# Fitting a nanobody to a DUF2922 domain

This site asks a binder to handle two kinds of chemistry at close quarters. Its helices, strands and loops present isoleucine, valine and phenylalanine side chains next to acids, amides and lysines. Covering the nonpolar groups releases water, but covering the polar ones strips away hydrogen bonds that the binder may have to replace.

The target is a DUF2922 domain-containing protein from Eubacteriales, possibly one domain of a longer chain: MAKSLIMVFQNEAGKNVSISIPNVKDEITENDVKVVMQNIIEKNIFTSTGGDLITIMSAQVVNRDVQELSVR

The starting binder is a nanobody: EVQLVESGGGQVETGGSLRLSCQASGSVSRILLTAWFRQRPGKEREFVATIISGSPETTYGSSVKGRFTISRDNAKSTVYLQMNSLKPEDTAVYYCYALMLRSESWGQGTQVTVSS

Modelled complex:
Amino acid sequence: MAKSLIMVFQNEAGKNVSISIPNVKDEITENDVKVVMQNIIEKNIFTSTGGDLITIMSAQVVNRDVQELSVR
Amino acid sequence: EVQLVESGGGQVETGGSLRLSCQASGSVSRILLTAWFRQRPGKEREFVATIISGSPETTYGSSVKGRFTISRDNAKSTVYLQMNSLKPEDTAVYYCYALMLRSESWGQGTQVTVSS
């Protein structure tokens, strides 16, 4: 099933900013996500209305399962 | 694992346009995001634009916002950077970058020269 990786950062203005990556194919570990989030900060590859992302706040993996119902 | 090849660089006059291409090969389905960076003469490599895989979400550096557009063609595994209203300050080597969960890849770079 498709997994989404949701990463929450704090920007220079102190506001939380979420980056959601849909349809991640790989198995996801906590260490993998820490490294990705650190890279995103260090390379400054996202901006927000409140400035650059500077702090890692949280992350979560969201799994979505769909059961098709017979209604015809 | 993922290889990136940039193309489309060259020389153009101020006010002109160029479109850069970054074609990815290998484990392309593992790419989380693709970005463009540039290195201007005597400067550090700086962020230009990002596009998230599987999402319309894009982000731009302040110096290029409104002039540059990042896009992708999933069928060709290619990310584009449309550069309009070019200025001499945009002269740089442009690098394609891909971030995967456990690795990253850089292209070799393509030179863009904007003459006055």

All structures and changes in binding here come from computation, not experiment. Residues are numbered sequentially along each chain, not by an antibody scheme. Every swap is in the binder, and each mutant is built on and compared with the current lead, initially the starting nanobody.

## L33→R

L33, in CDR1, lies against the target's I45 and F46. The L33→R mutant's predicted affinity falls sharply.

The nanobody adopts a different pose, with R33 forming a salt bridge to target D32 and a hydrogen bond to the E27 backbone. The charge probably cannot be accommodated in the leucine's nonpolar surroundings, and its new partners do not compensate.

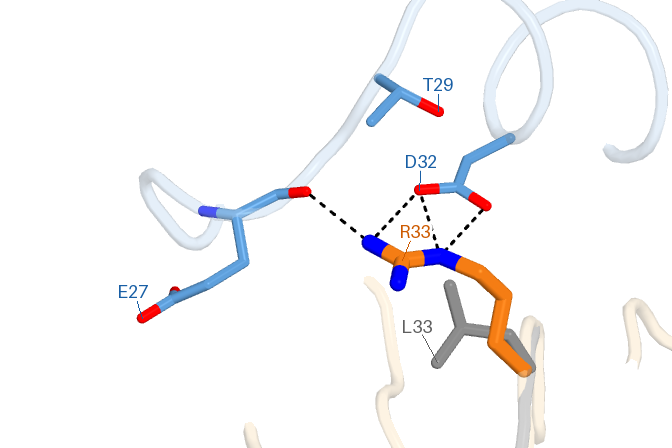
L33→R near target E27, T29 and D32, with the old binder laid onto the new pose, the old side chain gray, the new one orange and target residues blue. Throughout, dashed lines are the polar contacts of just the one model drawn; only those that persist from model to model count as bonds in the text.

## L99→Y

L99, in CDR3, only grazes V36, N39 and I40 on the target's helix. Here is what L99→Y does in the model: it lowers affinity greatly.

No reliable pose emerges, so there are no new contacts to interpret. A broad, rigid ring may be too much for the space beside the helix.

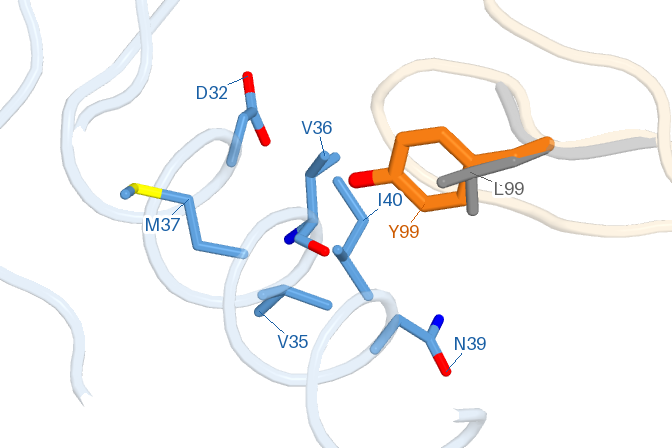
L99→Y laid onto the earlier design's pose, near target V36, N39 and I40.

## L101→F

L101, also in CDR3, rests on target I28 and D32. Compared with the current lead, L101→F produces equivalent predicted binding, and leucine stays.

The ring keeps those partners and also reaches target L5, V24, V33 and V36. Meanwhile, binder L32 leaves target V24, and binder E104 loses its hydrogen bond to target N39. The gains and losses may cancel.

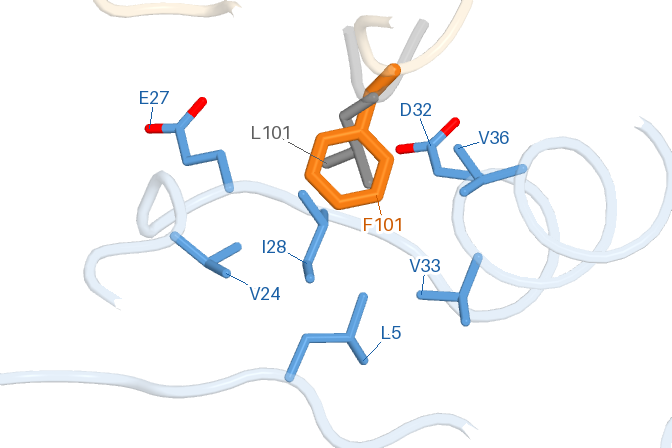
L101→F among target L5, V24, I28, D32, V33 and V36.

## L99→M

This swap returns to the leucine that skims target V36, N39 and I40. After L99→M, the binder is predicted to hold the target more tightly, and the mutant becomes the current lead.

M99 settles against target N39 and I40. Slender and unbranched, methionine can probably follow the helix surface in a way that neither leucine nor tyrosine can.

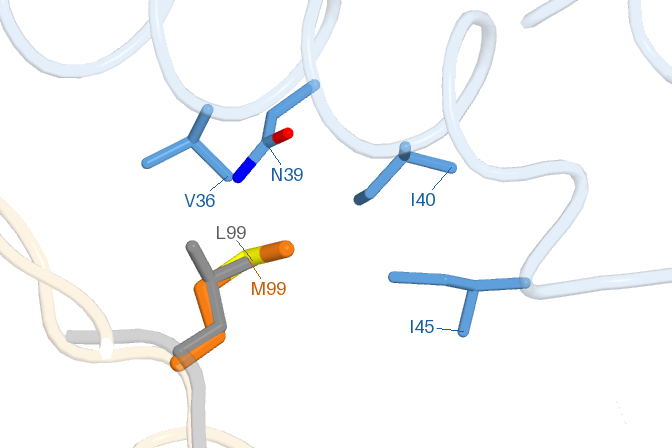
L99→M beside target V36, N39, I40 and I45.

## T59→H

T59, in CDR2, contacts the target's F46 and T47. The computed call for T59→H is that binding is up, so H59 joins M99 in the lead.

Histidine stays against target F46 and hydrogen-bonds to both the backbone and side chain of T47. At target I45, binder F37 gains contact while binder T50 loses some packing. A ring with polar nitrogens seems well matched to a loop offering both an aromatic surface and hydrogen-bond partners.

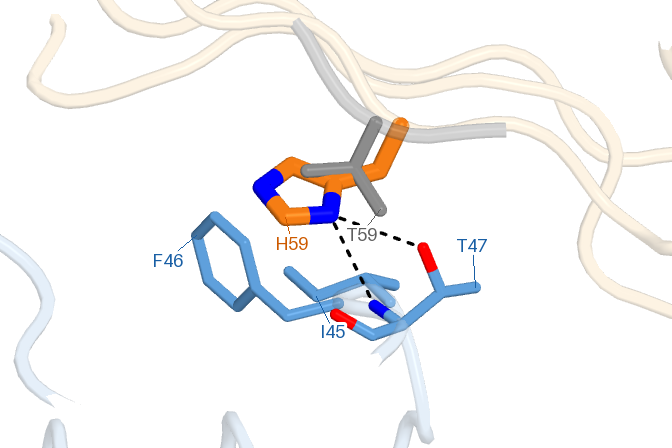
T59→H beside target I45, F46 and T47.

## Y97→D + R102→N

In CDR3, Y97 hydrogen-bonds to target N39 and lies along K43. R102 makes a salt bridge with target D32 and a hydrogen bond to the E27 backbone. The double mutant's predicted affinity decreases.

D97 hardly reaches target K43, and N102 touches D32 without either of arginine's polar bonds. Binder M99, E104 and W106 also lose contacts with target I40, N39 and K43, respectively. The shorter side chains probably fall short of their partners, though the cost cannot be divided between them.

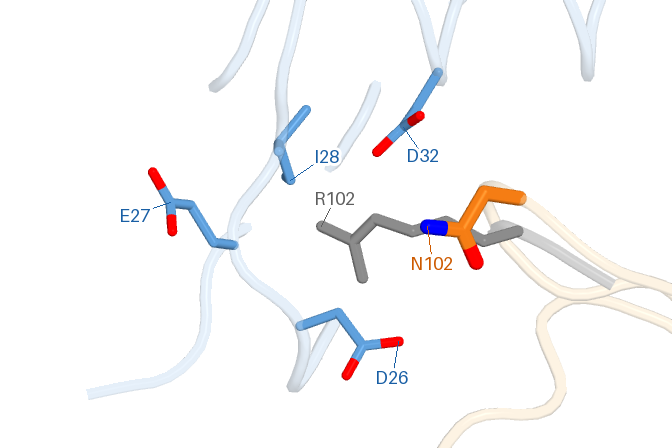
R102→N near target D26, E27, I28 and D32.

## I52→E + R102→N

I52, in CDR2, sits against target I21 and F46, while R102 bonds to target E27 and D32. Together, these swaps lower modelled affinity by a large margin.

E52 keeps target I21 but loses F46, and N102 scarcely meets D32. Binder S55 leaves target P22 and binder H59 loses a hydrogen bond to T47, although binder M99 gains V36. A carboxylate on nonpolar surface and a missing salt bridge are both plausible costs, and neither is isolated.

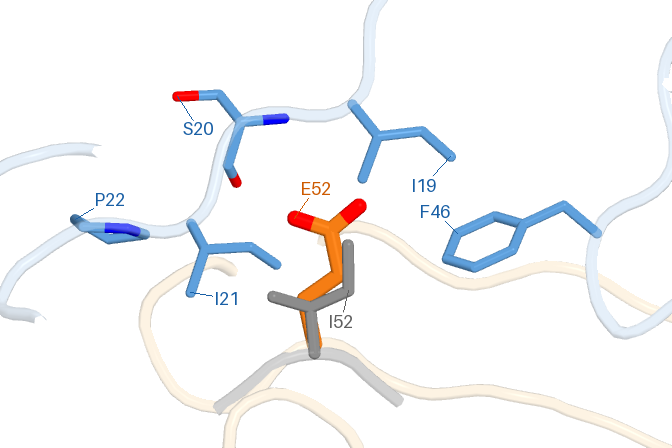
I52→E near target I21, P22 and F46.

## L32→S

The binder's L32, in CDR1, covers target I21 and V24. Relative to the current lead, L32→S gives looser predicted binding.

Serine only brushes target I21, and binder M99 trades target N39 for V36. The small polar side chain probably leaves this hydrophobic surface poorly covered.

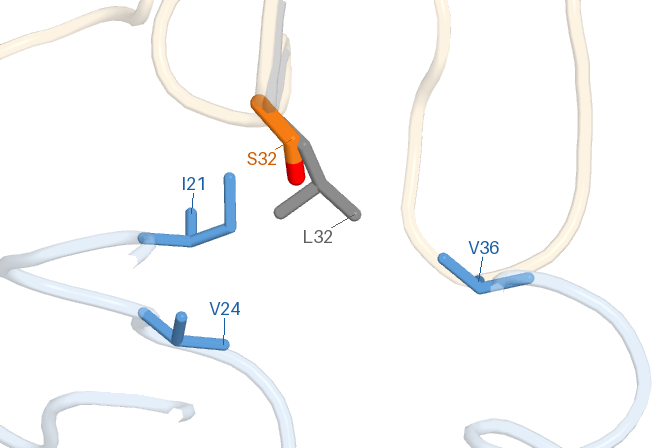
L32→S near target I21, V24 and V36.

## R30→S

R30, in CDR1, forms a salt bridge with target D26. After R30→S, the binder is expected to hold on about as tightly as the current lead, which keeps its arginine.

S30 hydrogen-bonds to target D26, and binder L32 picks up V36. These contacts may be adequate replacements, especially if water already screens the original charge pair.

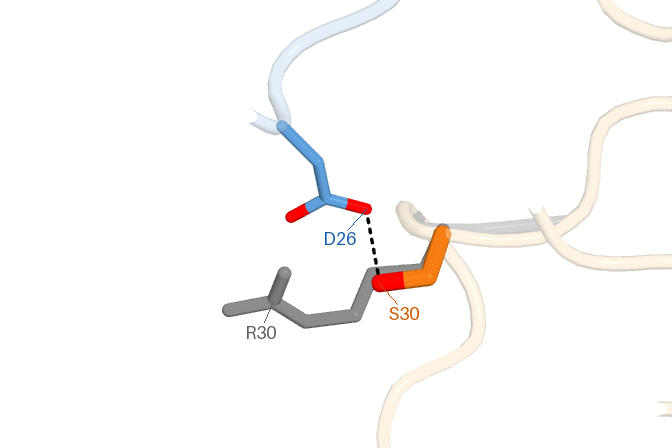
R30→S beside target D26.

## L101→A

This mutant shortens the leucine that lies on target I28 and D32. The prediction for L101→A is that binding is down.

Alanine retains only target I28, and across the interface binder H59 loses its hydrogen bond to the T47 backbone. Since phenylalanine is tolerated here, the position appears to need a certain amount of nonpolar bulk.

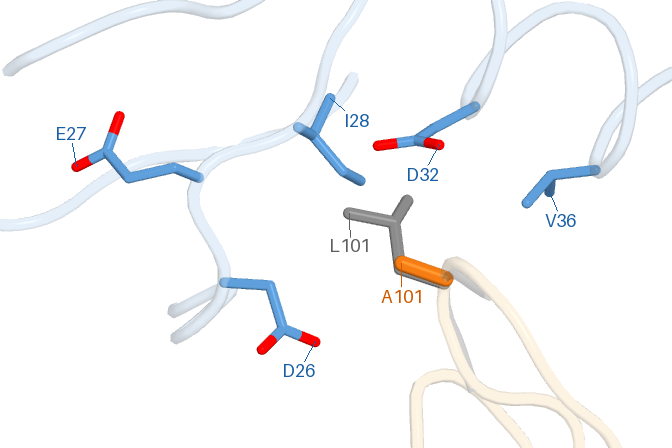
L101→A near target I28, D32 and V36.

## S29→Y + L33→I

Both swaps are in CDR1, where S29 touches target K25 and L33 meets target I45 and F46. The mutant's computed affinity increases, and both are carried forward with M99 and H59.

Y29 still lies against target K25, while I33 adds I21 and I40 to the leucine's partners. Binder T50 regains packing on target I45, and binder H59 adds packing on T47. Isoleucine's branching may fit the hydrophobic cluster better, but the tyrosine could contribute too, so the credit belongs to the pair.

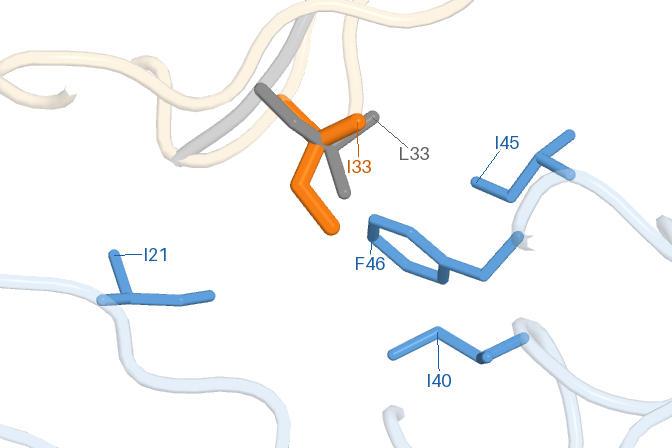
L33→I among target I21, I40, I45 and F46.

## G54→P + L101→I

G54, in CDR2, has only glancing contact with target P22, and L101 rests on target I28 and D32. Here is what the pair is predicted to do: it lowers affinity.

P54 meets target P22 and N23, I101 adds D26, and binder R102 gains a salt bridge to D26. These added contacts do not explain the decline. Proline may constrain its loop awkwardly, or isoleucine may fit less comfortably than leucine.

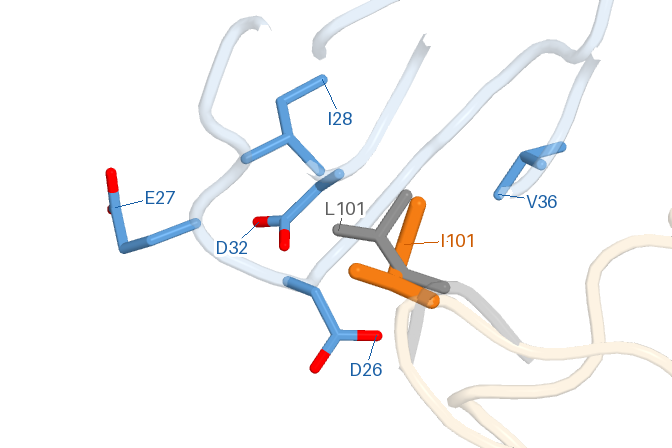
L101→I near target D26, I28 and D32.

## I33→E + I52→M

I33 contacts target I21, I40, I45 and F46, sharing I21 and F46 with binder I52. Against the current lead, this mutant shows far looser predicted binding.

The model finds no dependable pose. Burying glutamate among nonpolar residues is a likely cause, in keeping with L33→R, but the methionine's effect cannot be separated.

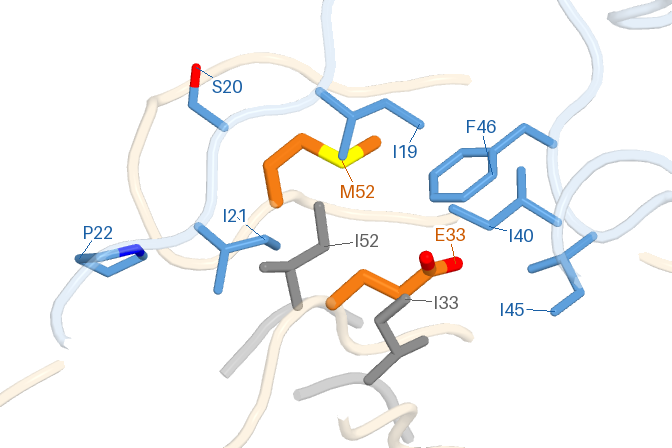
I33→E + I52→M near target I21, I40, I45 and F46.

## T50→W + H59→F

T50, in CDR2, hydrogen-bonds to the backbone of target I45 and touches I45 and F46. H59 lies on target F46 and bonds to T47. After both swaps, the binder is modelled as holding on much more loosely.

W50 reaches target I19 as well as I45 and F46, and F59 keeps only F46. The hydrogen bonds at both positions disappear. Binder I33 also loses target I45 and F46, and binder F37 loses I45. The rings may push their neighbors off the loop while leaving its polar groups unpaired.

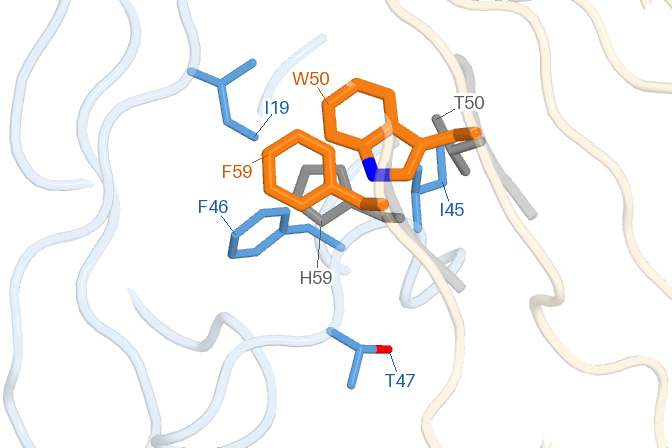
T50→W + H59→F beside target I19, I45, F46 and T47.

## L32→I

This swap moves the branch point of the leucine covering target I21 and V24. The computed call for L32→I is flat binding, and the lead is unchanged.

I32 keeps target I21 and exchanges V24 for V36. Binder R102 gains a salt bridge to target D26, while binder L101 loses D32. Taken with the serine result, this suggests that hydrophobic size matters more here than exact shape.

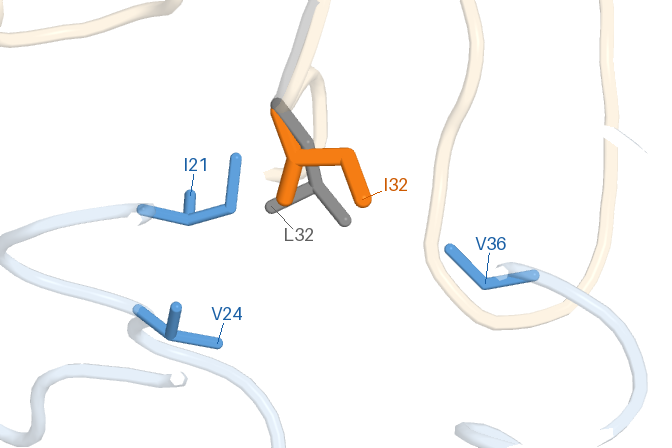
L32→I among target I21, V24 and V36.

## G54→V + L101→N

G54 just reaches target P22, and L101 contacts target I28 and D32. This mutant's predicted affinity drops steeply.

V54 lies against target P22 and N23. N101 keeps the leucine's partners and hydrogen-bonds to target D32 and the E27 backbone, while binder R102 loses its own bond to that backbone. The amide may compete with arginine and cover I28 less favorably. Valine could also strain a loop that accommodates glycine.

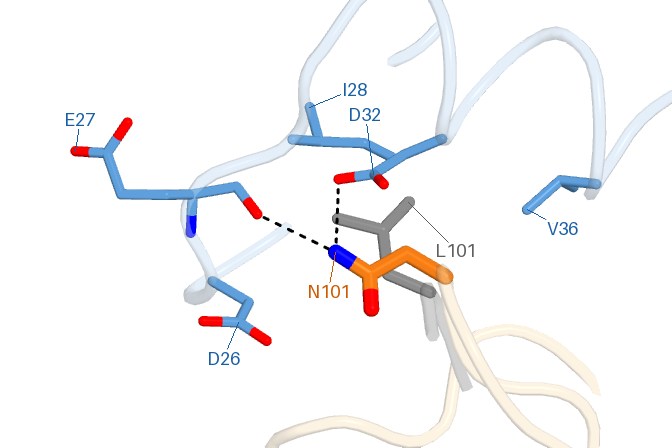
L101→N near target E27, I28 and D32.

## T50→M + H59→Q

T50 and H59 hydrogen-bond to target I45 and T47, respectively, and both touch F46. In the prediction, swapping them for methionine and glutamine lowers affinity.

M50 contacts target I45 and F46, and Q59 contacts F46, but neither retains the hydrogen bonds. Binder I33 loses target I45 and F46, and binder I52 loses F46. New contacts from binder F47 to target N44 and from the binder's Y60 backbone to target T47 apparently do not compensate. Even flexible replacements seem to disturb the fit around this loop.

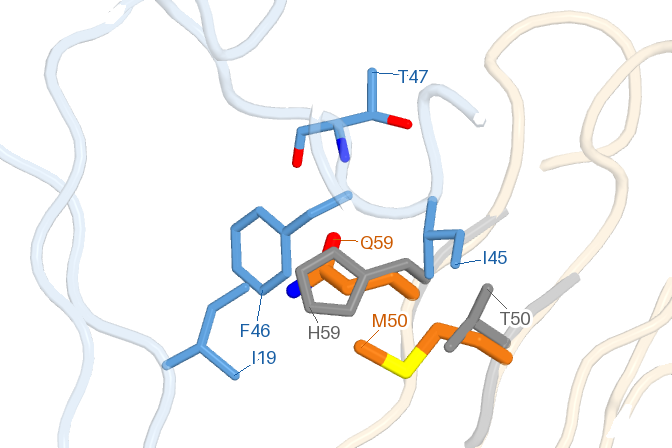
T50→M + H59→Q beside target I45, F46 and T47.

## G54→D

Here the glycine that grazes target P22 changes alone. Compared with the current lead, G54→D produces about the same computed binding, so glycine remains.

D54 hydrogen-bonds to target N23, perhaps gaining little over bonding to water. Glycine is evidently not essential in the model, though this does not show whether proline or valine would be tolerated alone.

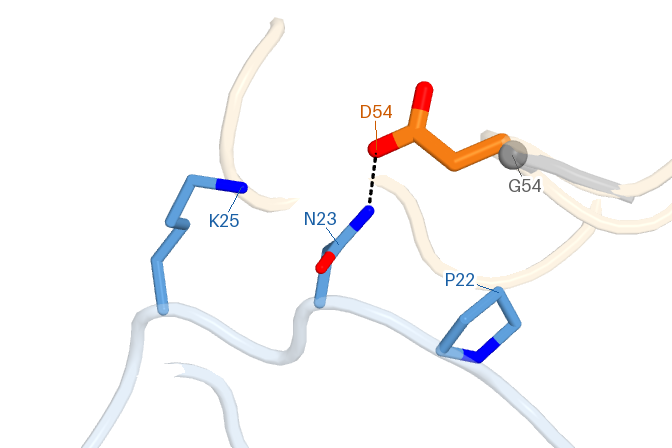
G54→D near target P22, N23 and K25.

## I33→K

I33 sits amid target I21, I40, I45 and F46. After I33→K, the binder is predicted to hold the target far more loosely, and the lead stands.

No pose is modelled with confidence. Together with the arginine and glutamate mutants, this suggests that the cluster resists a buried charge of either sign.

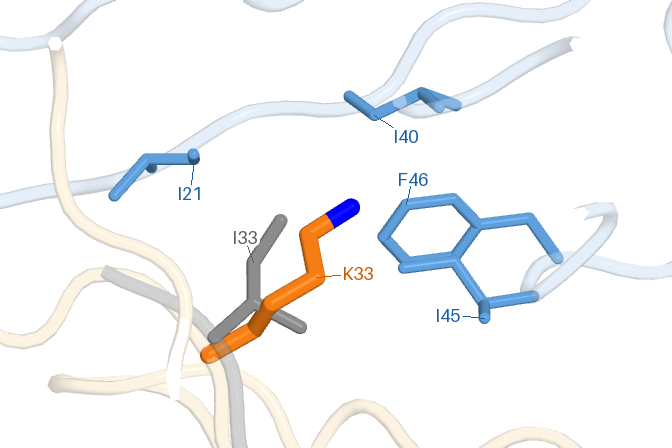
I33→K laid onto the earlier design's pose, near target I21, I40, I45 and F46.

## The resulting design

The best design carries S29→Y + L33→I + T59→H + L99→M. Its interface is modelled confidently, and its predicted binding is far better than the starting nanobody's.

Its sequence is: EVQLVESGGGQVETGGSLRLSCQASGSVYRILITAWFRQRPGKEREFVATIISGSPETHYGSSVKGRFTISRDNAKSTVYLQMNSLKPEDTAVYYCYAMMLRSESWGQGTQVTVSS

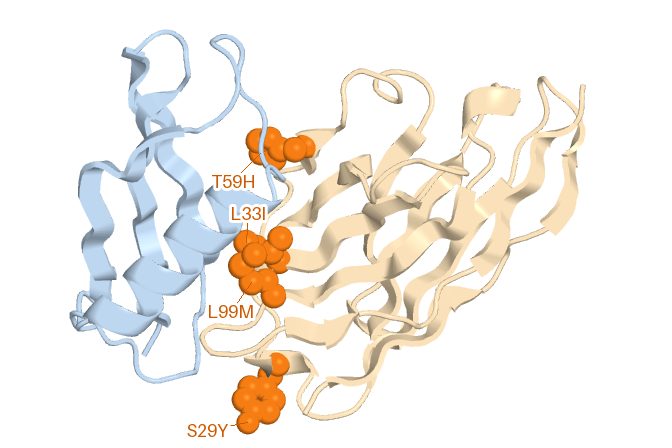
The final complex, with the target pale blue, the binder pale orange and side chains that differ from the start as orange spheres.

## What this target wants

The predictions favor nonpolar coverage of target I21, I40, I45 and F46, centered on binder I33 and supported by I52. Binder position 32 takes leucine or isoleucine, position 101 takes leucine or phenylalanine, and position 99 prefers flexible methionine against the helix.

Around this core, they favor polar groups that reach their partners: binder T50 to the target's I45 backbone, H59 to T47, Y97 to N39, and R102 to E27 and D32. Apart from H59, the evidence for these comes from paired swaps. Binder R30 and G54 look more open to change, and Y29 is supported only alongside I33.

The models argue against charge at binder position 33, tyrosine at 99, serine at 32, alanine at 101, and replacing T50 and H59 together with side chains that lose their hydrogen bonds. Added contacts are no guarantee of better predicted binding, particularly when neighboring residues give up theirs.